Side-chain replacements in a minibinder against a DUF3081 domain-containing protein

A largely helical surface that mixes aromatic and aliphatic side chains with hydroxyls, amides and charges poses a double problem: a binder must cover the nonpolar groups without depriving the polar ones of partners. Here a 90-residue minibinder was varied against such a site on a DUF3081 domain-containing protein from unclassified Caudoviricetes. All structures and binding outcomes were computed, and none was measured.

Target sequence: MREQLLKLLNRFIYGTEELHTTGEGDSEIWTIISTHREKTLVTVEFQKHRIYLYNHLGDKYYFDHPETEAELGNLVTFIITTKR

Starting binder sequence: MESPEEKLERFRRLIREVDEETAREAVQLAAELARQGEGNLAEVQLAYAQLINEDFDKRGLILLRAFRDAATDPRQREFFQALIEAVERQ

Predicted starting complex, target first:
Amino acid sequence: MREQLLKLLNRFIYGTEELHTTGEGDSEIWTIISTHREKTLVTVEFQKHRIYLYNHLGDKYYFDHPETEAELGNLVTFIITTKR
Amino acid sequence: MESPEEKLERFRRLIREVDEETAREAVQLAAELARQGEGNLAEVQLAYAQLINEDFDKRGLILLRAFRDAATDPRQREFFQALIEAVERQ
Repeated sequence: MREQLLKLLNRFIYGTEELHTTGEGDSEIWTIISTHREKTLVTVEFQKHRIYLYNHLGDKYYFDHPETEAELGNLVTFIITTKR
Repeated sequence: MESPEEKLERFRRLIREVDEETAREAVQLAAELARQGEGNLAEVQLAYAQLINEDFDKRGLILLRAFRDAATDPRQREFFQALIEAVERQ
């Protein structure tokens, strides 16, 4: 699911943005940054039981780990919405 | 008669010009696509994600509210409500 999530997210990354991954498993963190403004737009933190999403406005969201394509699509939609 | 591929193309067309009247048609079409396969549902989700990403907050909100109102599963309703709120904060 994470590889598919990464592939889908990259479809929505603007030319002035980069998606970076660090760590693995229950400590994997993804960040989407604006290269033009040198600012983190959103952080996705993969924890054992949940995924945490932090946006640049200070909002925090929680998601179950996606087990279906529909759940994956929901997560993608939320990330790209909140990174704006 | 209409293939899932044709339904998906019609859905994409509908949401680009959606208003409160056509939002119900778009939601019904999404439900039909979802019953025909999970891959179709994923394409529906990516289509309205793209609409939101293209900065059509007014049209995106109309569509998201229609999805929320049609949802019978409380978890689905909460998801759409949270997404509506995220859009409105922009």

The binder met the target mainly through helices 3 and 5 and nearby loops. Each variant was made from, and compared with, the incumbent, meaning the best design up to that point.

L83V with Q90R was expected to weaken binding. In the starting binder, Leu83 of helix 5 lay against target Phe78 and Thr81, and the terminal Gln90 against target Arg84. The variant could not be placed reliably on the target, so its contacts were unknown. Valine's shorter reach or repulsion between arginines may have been responsible.

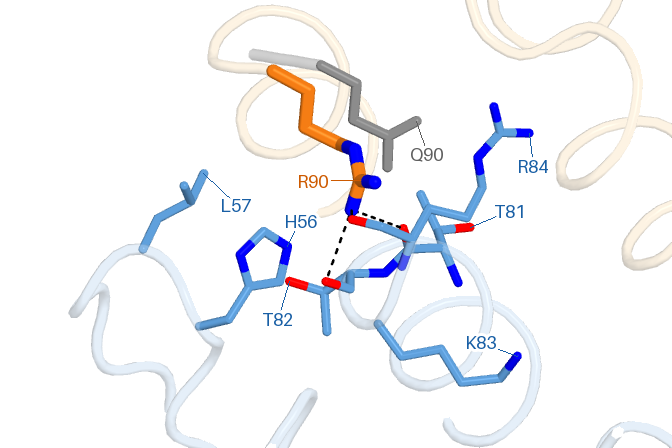
Q90R is shown with target Thr81, Lys83 and Arg84, with the old side chain gray, the new one orange and target residues blue. Only one of the repeated predictions is pictured each time, with dashes for its possible hydrogen bonds; the text follows the consensus of the predictions, so the two can differ.

In the variant carrying E38Q and F79V, predicted recognition of the target was poorer than in the incumbent. Binder Glu38, in a loop, had hydrogen-bonded to target Thr68 and the backbone of Glu69 and Ala70, while binder Phe79, in helix 5, had covered target Asn74 and Phe78. No dependable model of the new complex emerged, but valine plausibly covered less of that patch than a ring could.

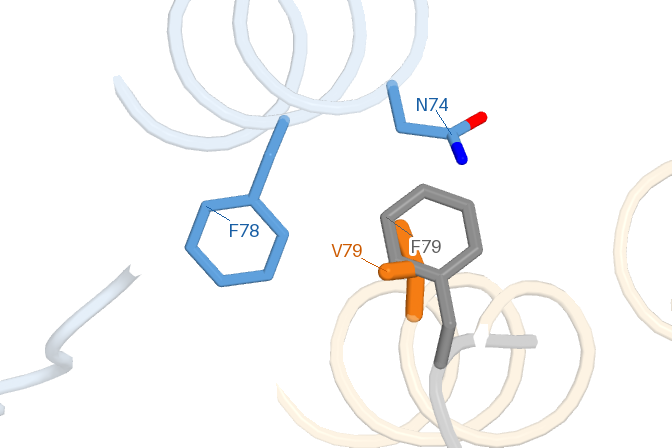
F79V is shown with target Asn74 and Phe78.

Owing to Q50V and V87Q, the modelled complex weakened. Binder Gln50 in helix 3 had rested on target Phe12, and binder Val87 in helix 5 had only grazed target Thr81. The new binding geometry was uncertain, although a short, branched valine might have lost touch with the target's ring.

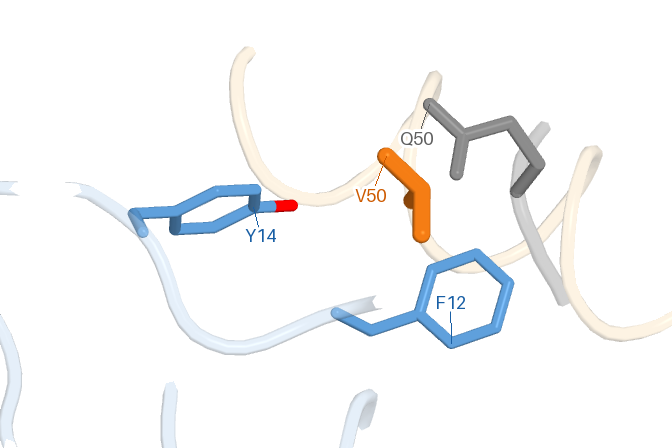
Q50V is shown with target Phe12 and Tyr14.

With I52Y and V87T, the computed interaction was undermined. Binder Ile52 in helix 3 had leaned on target Thr81 and hydrogen-bonded through its backbone to target Arg84, whereas binder Val87 was peripheral. Tyrosine may have been too bulky, but the variant's placement was too doubtful to confirm this.

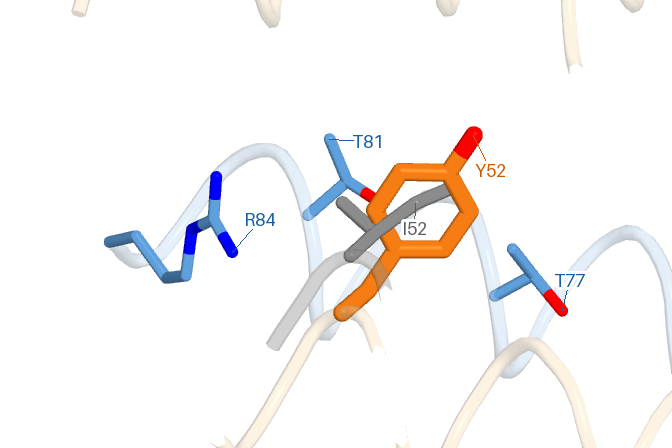
I52Y is shown with target Thr77, Thr81 and Arg84.

For A42P with Q90D, predicted binding deteriorated versus the incumbent. Binder Ala42 had contacted target Glu69, and binder Gln90 target Arg84. No trustworthy arrangement of the chains was found. Proline, which lacks a backbone amide hydrogen, may have disturbed helix 3, and any attraction between aspartate and the target's arginine was apparently insufficient.

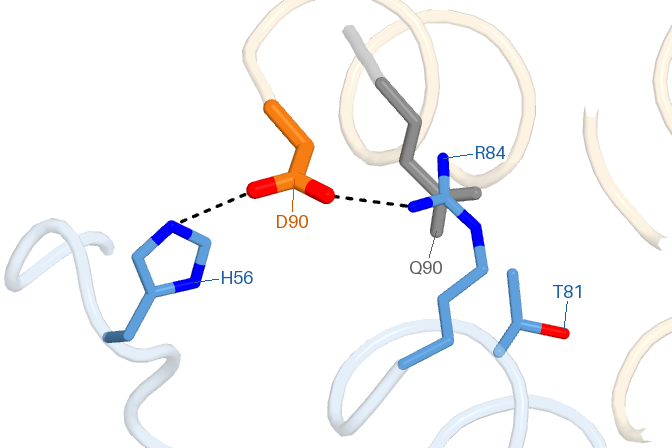
Q90D is shown with target His56, Thr81 and Arg84.

In silico, the affinity of the variant with E38P and L83M was about on par with the incumbent, which was retained. Binder Pro38 gave up glutamate's hydrogen bonds and merely brushed target Glu69. Binder Met83 kept leucine's contacts with target Phe78 and Thr81 and also lay against Thr77. Either the loop's hydrogen bonds mattered little, or the flexible, nonpolar methionine offset their loss.

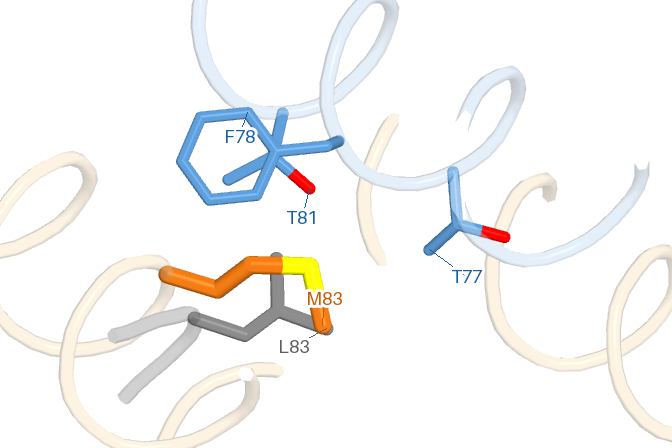
L83M is shown with target Thr77, Phe78 and Thr81.

Q45S with N53V was expected to weaken binding. In binder helix 3, Gln45 had lain over target Gly73 and hydrogen-bonded to target Asn74 and the backbone of Ala70, while binder Asn53 had bonded to target Tyr14 and, through its backbone, Arg84. The new contacts could not be established, but serine was probably too short to stand in for glutamine, and a valine side chain cannot form hydrogen bonds.

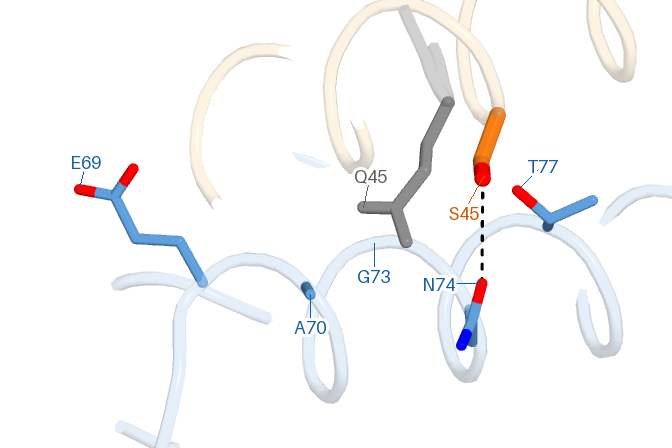
Q45S is shown with target Ala70, Gly73 and Asn74.

In the variant carrying F79H and A82S, predicted recognition was roughly equal to that of the incumbent, and neither replacement was kept. Binder His79 stayed against target Asn74 and hydrogen-bonded to it but no longer covered Phe78, which binder Ser82 contacted as alanine had. Binder Glu38 also lost its packing against target Glu69. The new polar contact may have balanced the lost packing.

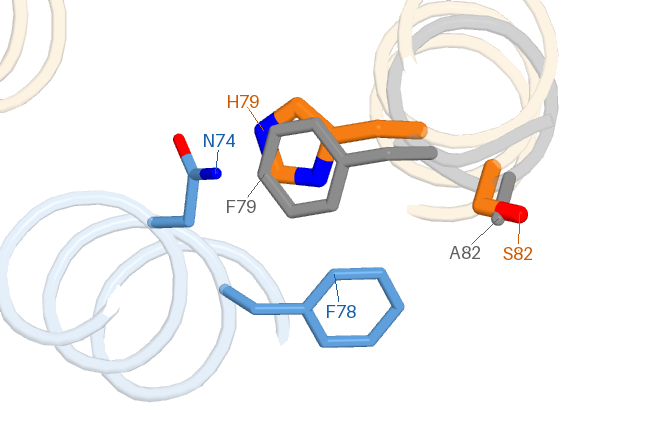
F79H and A82S are shown with target Asn74 and Phe78.

Owing to E38R and Q45E, the modelled complex weakened, and its geometry was left unresolved. Both original binder residues had hydrogen-bonded to the backbone of target Ala70. Arginine reversed the charge at the loop position, while glutamate kept glutamine's shape but lost its ability to donate a hydrogen bond, which the target's backbone may have required.

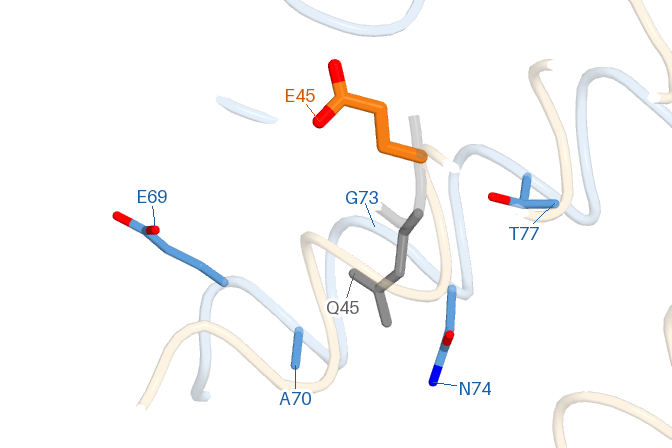
Q45E is shown with target Ala70, Gly73 and Asn74, with the variant laid onto the earlier design's pose.

With E38N and A42L, the computed interaction was greatly reinforced, and this variant became the incumbent. Binder Asn38 made no lasting contact with the target, while binder Leu42 met target Leu8, where alanine had met Glu69. Elsewhere, binder Asn53 gained contact with target Phe12, and binder Arg89 with target Leu57. Releasing the loop and adding a nonpolar side chain may have let the binder settle differently, although the two replacements were not tested separately.

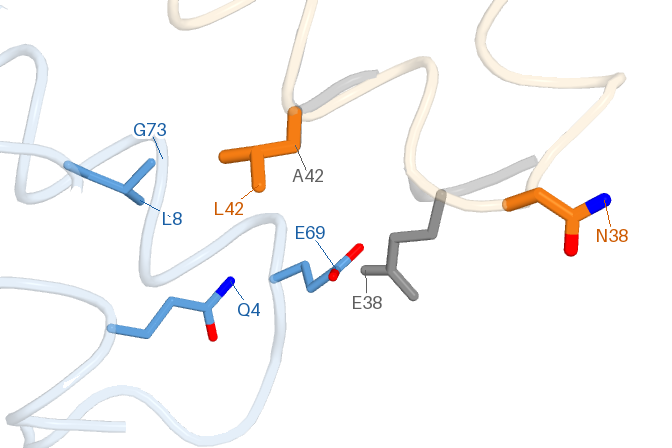
E38N and A42L are shown with target Gln4, Leu8, Glu69 and Gly73, with the old binder laid onto the new pose.

For F56G with A86I, predicted binding improved over the incumbent, and both replacements were carried forward. Binder Ala86 in helix 5 had scarcely reached the target, whereas Ile86 nestled among target Tyr61, Phe78, Thr81 and Thr82. In a binder loop, Phe56 had made no steady contact, and Gly56 only skimmed target Arg84. Binder Gln90 gained hydrogen bonds to target Arg84 and the backbone of Thr81 and Arg84, while binder Asn53, Ala82 and Leu83 lost packing against target Phe12, Phe78 and Thr77, respectively. Isoleucine plausibly filled a partly aromatic hollow, though a more flexible loop may also have helped.

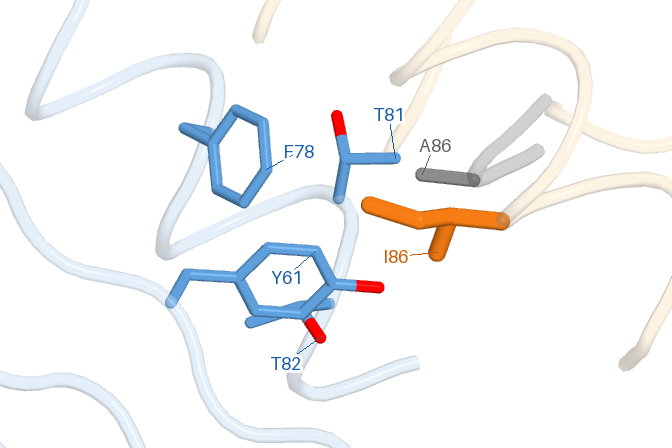
A86I is shown with target Tyr61, Phe78, Thr81 and Thr82.

In silico, the affinity of the variant with D57S and L83Q declined relative to the new incumbent. Binder loop position 57 remained at the fringe of target Arg84. Binder Gln83 still contacted target Phe78 and Thr81 and added a hydrogen bond to the latter. Binder Ala82 regained target Phe78, but binder Ile86 lost target Thr82. The new bond may not have repaid the cost of removing an amide from water.

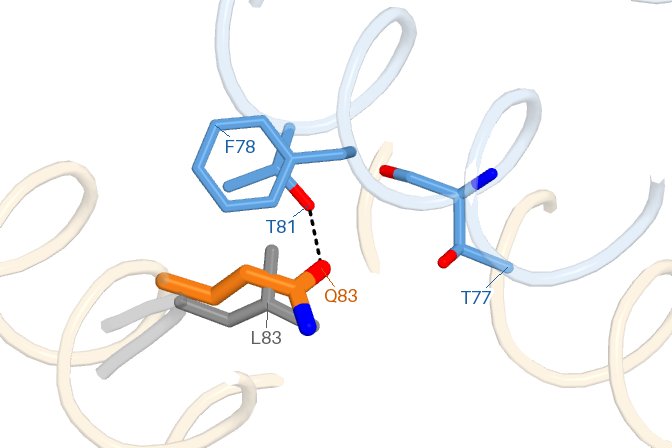
L83Q is shown with target Thr77, Phe78 and Thr81.

I52V with L83Q was expected to weaken binding. Binder Val52 preserved isoleucine's contact with target Thr81 and its backbone bond to Arg84. Binder Gln83 again bonded to target Thr81, with the same shifts at binder Ala82 and Ile86. The repetition suggested that position 83 preferred a nonpolar side chain, although L83Q was never tried alone.

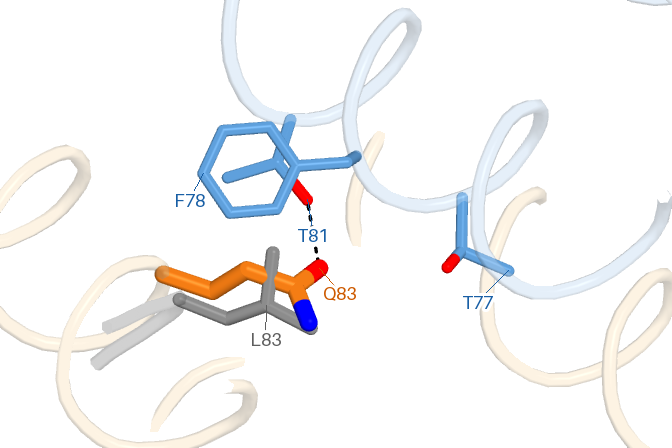
L83Q is shown in this variant with target Thr77, Phe78 and Thr81.

In the variant carrying L42F and A49P, predicted recognition was far poorer than in the incumbent. Binder Leu42 by then touched the target only lightly, and Phe42 pressed against target Leu8 and Glu69. Binder Pro49 kept alanine's contacts with target Phe12 and Thr77 and added Ile80. However, binder Leu41 lost target Ala70, and binder Gln90 lost a hydrogen bond to target Arg84. Proline within helix 3, or the larger ring, may have distorted the fit.

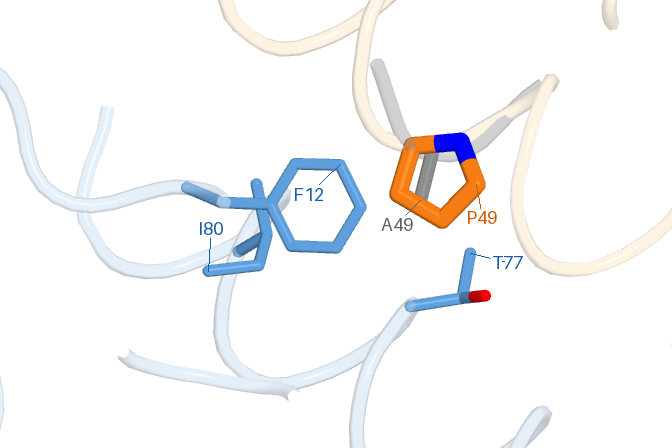
A49P is shown with target Phe12, Thr77 and Ile80.

Owing to A49L and E54I, the modelled complex weakened sharply. Binder Leu49 reached target Val76 and Ile80 as well as Phe12 and Thr77, while binder Ile54 lost glutamate's faint contact with target Tyr14. Although binder Ala82 regained target Phe78, binder Ile52 left target Thr81, and binder Asn53 lost its hold on target Ile80 and the Phe12 backbone. Leucine may have wedged the end of helix 3 away from the target.

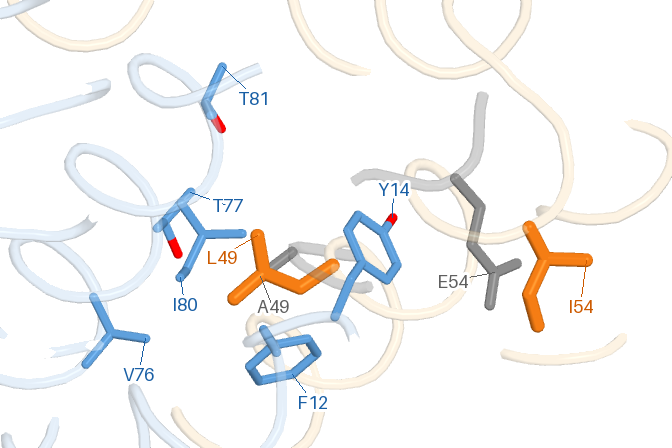
A49L and E54I are shown with target Phe12, Tyr14, Val76, Thr77 and Ile80.

With L46Q and E54M, the computed interaction was severely undermined. Binder Leu46 in helix 3 had lain against target Leu8 and Phe12. Its glutamine replacement kept Phe12 and hydrogen-bonded to target Arg11 but lost Leu8, and binder Met54 had no steady partner. Breaking up the nonpolar cluster was a likely cost, though the loss of binder Glu54 could also have mattered.

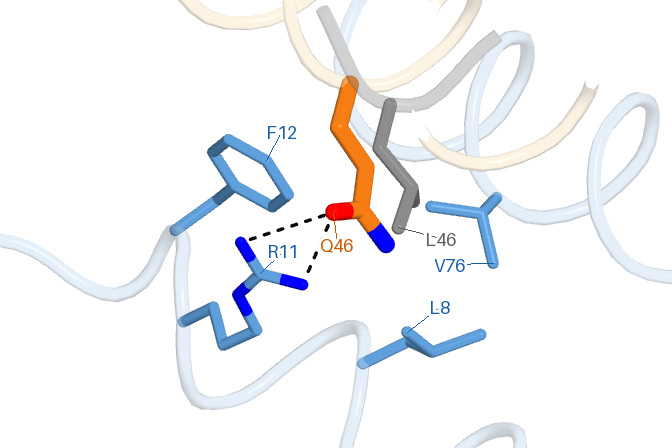
L46Q is shown with target Leu8, Arg11, Phe12 and Val76.

For L46A with D57E, predicted binding deteriorated steeply versus the incumbent. Binder Ala46 lost target Leu8 and hardly reached Arg11 and Phe12, while binder Glu57 stayed marginal to target Arg84. Binder Glu43 gained a salt bridge with target Arg11, but hydrogen bonds vanished from binder Asn53 to target Lys83 and the Phe12 backbone, and from binder Gln90 to the target's Arg84 backbone. Alanine probably left the nonpolar patch underfilled.

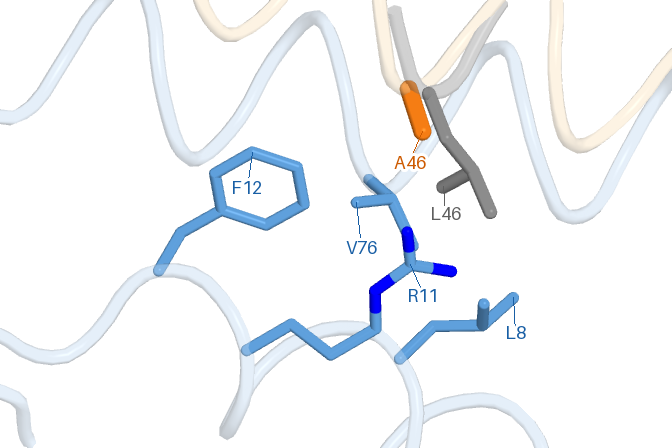
L46A is shown with target Leu8, Arg11, Phe12 and Val76.

In silico, the affinity of the variant with L46E and N53T fell far below that of the incumbent. Binder Glu46 exchanged packing against target Leu8 and Phe12 for a salt bridge with Arg11, although binder Leu42 gained contact with target Leu8. Binder Thr53 still touched target Tyr14 but lacked asparagine's contact with Ile80 and its hydrogen bonds to Tyr14, Lys83 and the Phe12 backbone. Either loss could have outweighed the new ion pair.

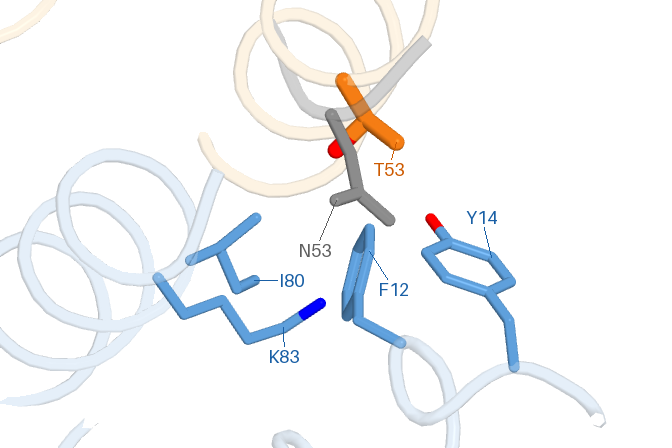
N53T is shown with target Phe12, Tyr14, Ile80 and Lys83.

The best design overall carried E38N, A42L, F56G and A86I. It was predicted to bind far better than the starting design, and its interface was modelled with confidence.

Final binder sequence: MESPEEKLERFRRLIREVDEETAREAVQLAAELARQGNGNLLEVQLAYAQLINEDGDKRGLILLRAFRDAATDPRQREFFQALIEIVERQ

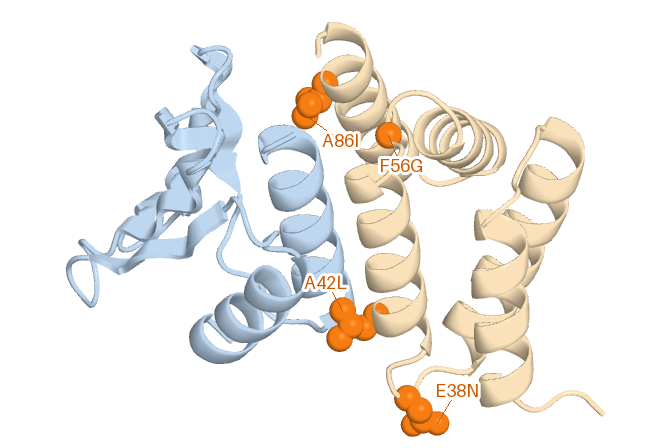
The whole final complex is shown with the target pale blue, the binder pale orange and the side chains that differ from the start as orange spheres.

Because replacements came in pairs, preferences at single positions remained inferences. On binder helix 3, the predictions favored a sizeable nonpolar residue, Leu46, against target Leu8 and Phe12, a small one, Ala49, against target Phe12 and Thr77, and the aliphatic Ile52 against target Thr81. Amides flanked this core, with binder Gln45 bonding to target Ala70 and Asn74, and binder Asn53 to target Phe12, Tyr14 and Lys83. Binder Asn38 and Leu42 were favored as a pair, and the original loop hydrogen bonds appeared dispensable.

On binder helix 5, the predictions favored a ring at position 79 beside target Asn74, leucine or methionine at position 83 over target Phe78 and Thr81, and isoleucine at position 86, introduced along with loop Gly56, against target Tyr61 and Phe78. At the end of the binder, Arg89 paired with target Asp59, and Gln90 bonded to target Thr81 and Arg84. The predictions argued against proline in binder helix 3, bulk at position 49, small or polar residues at 46, valine at 79, valine or glutamine at 83, and loss of the amides at 45, 50, 53 and 90. They also argued against trading nonpolar packing at positions 46 and 83 for an extra hydrogen bond or salt bridge.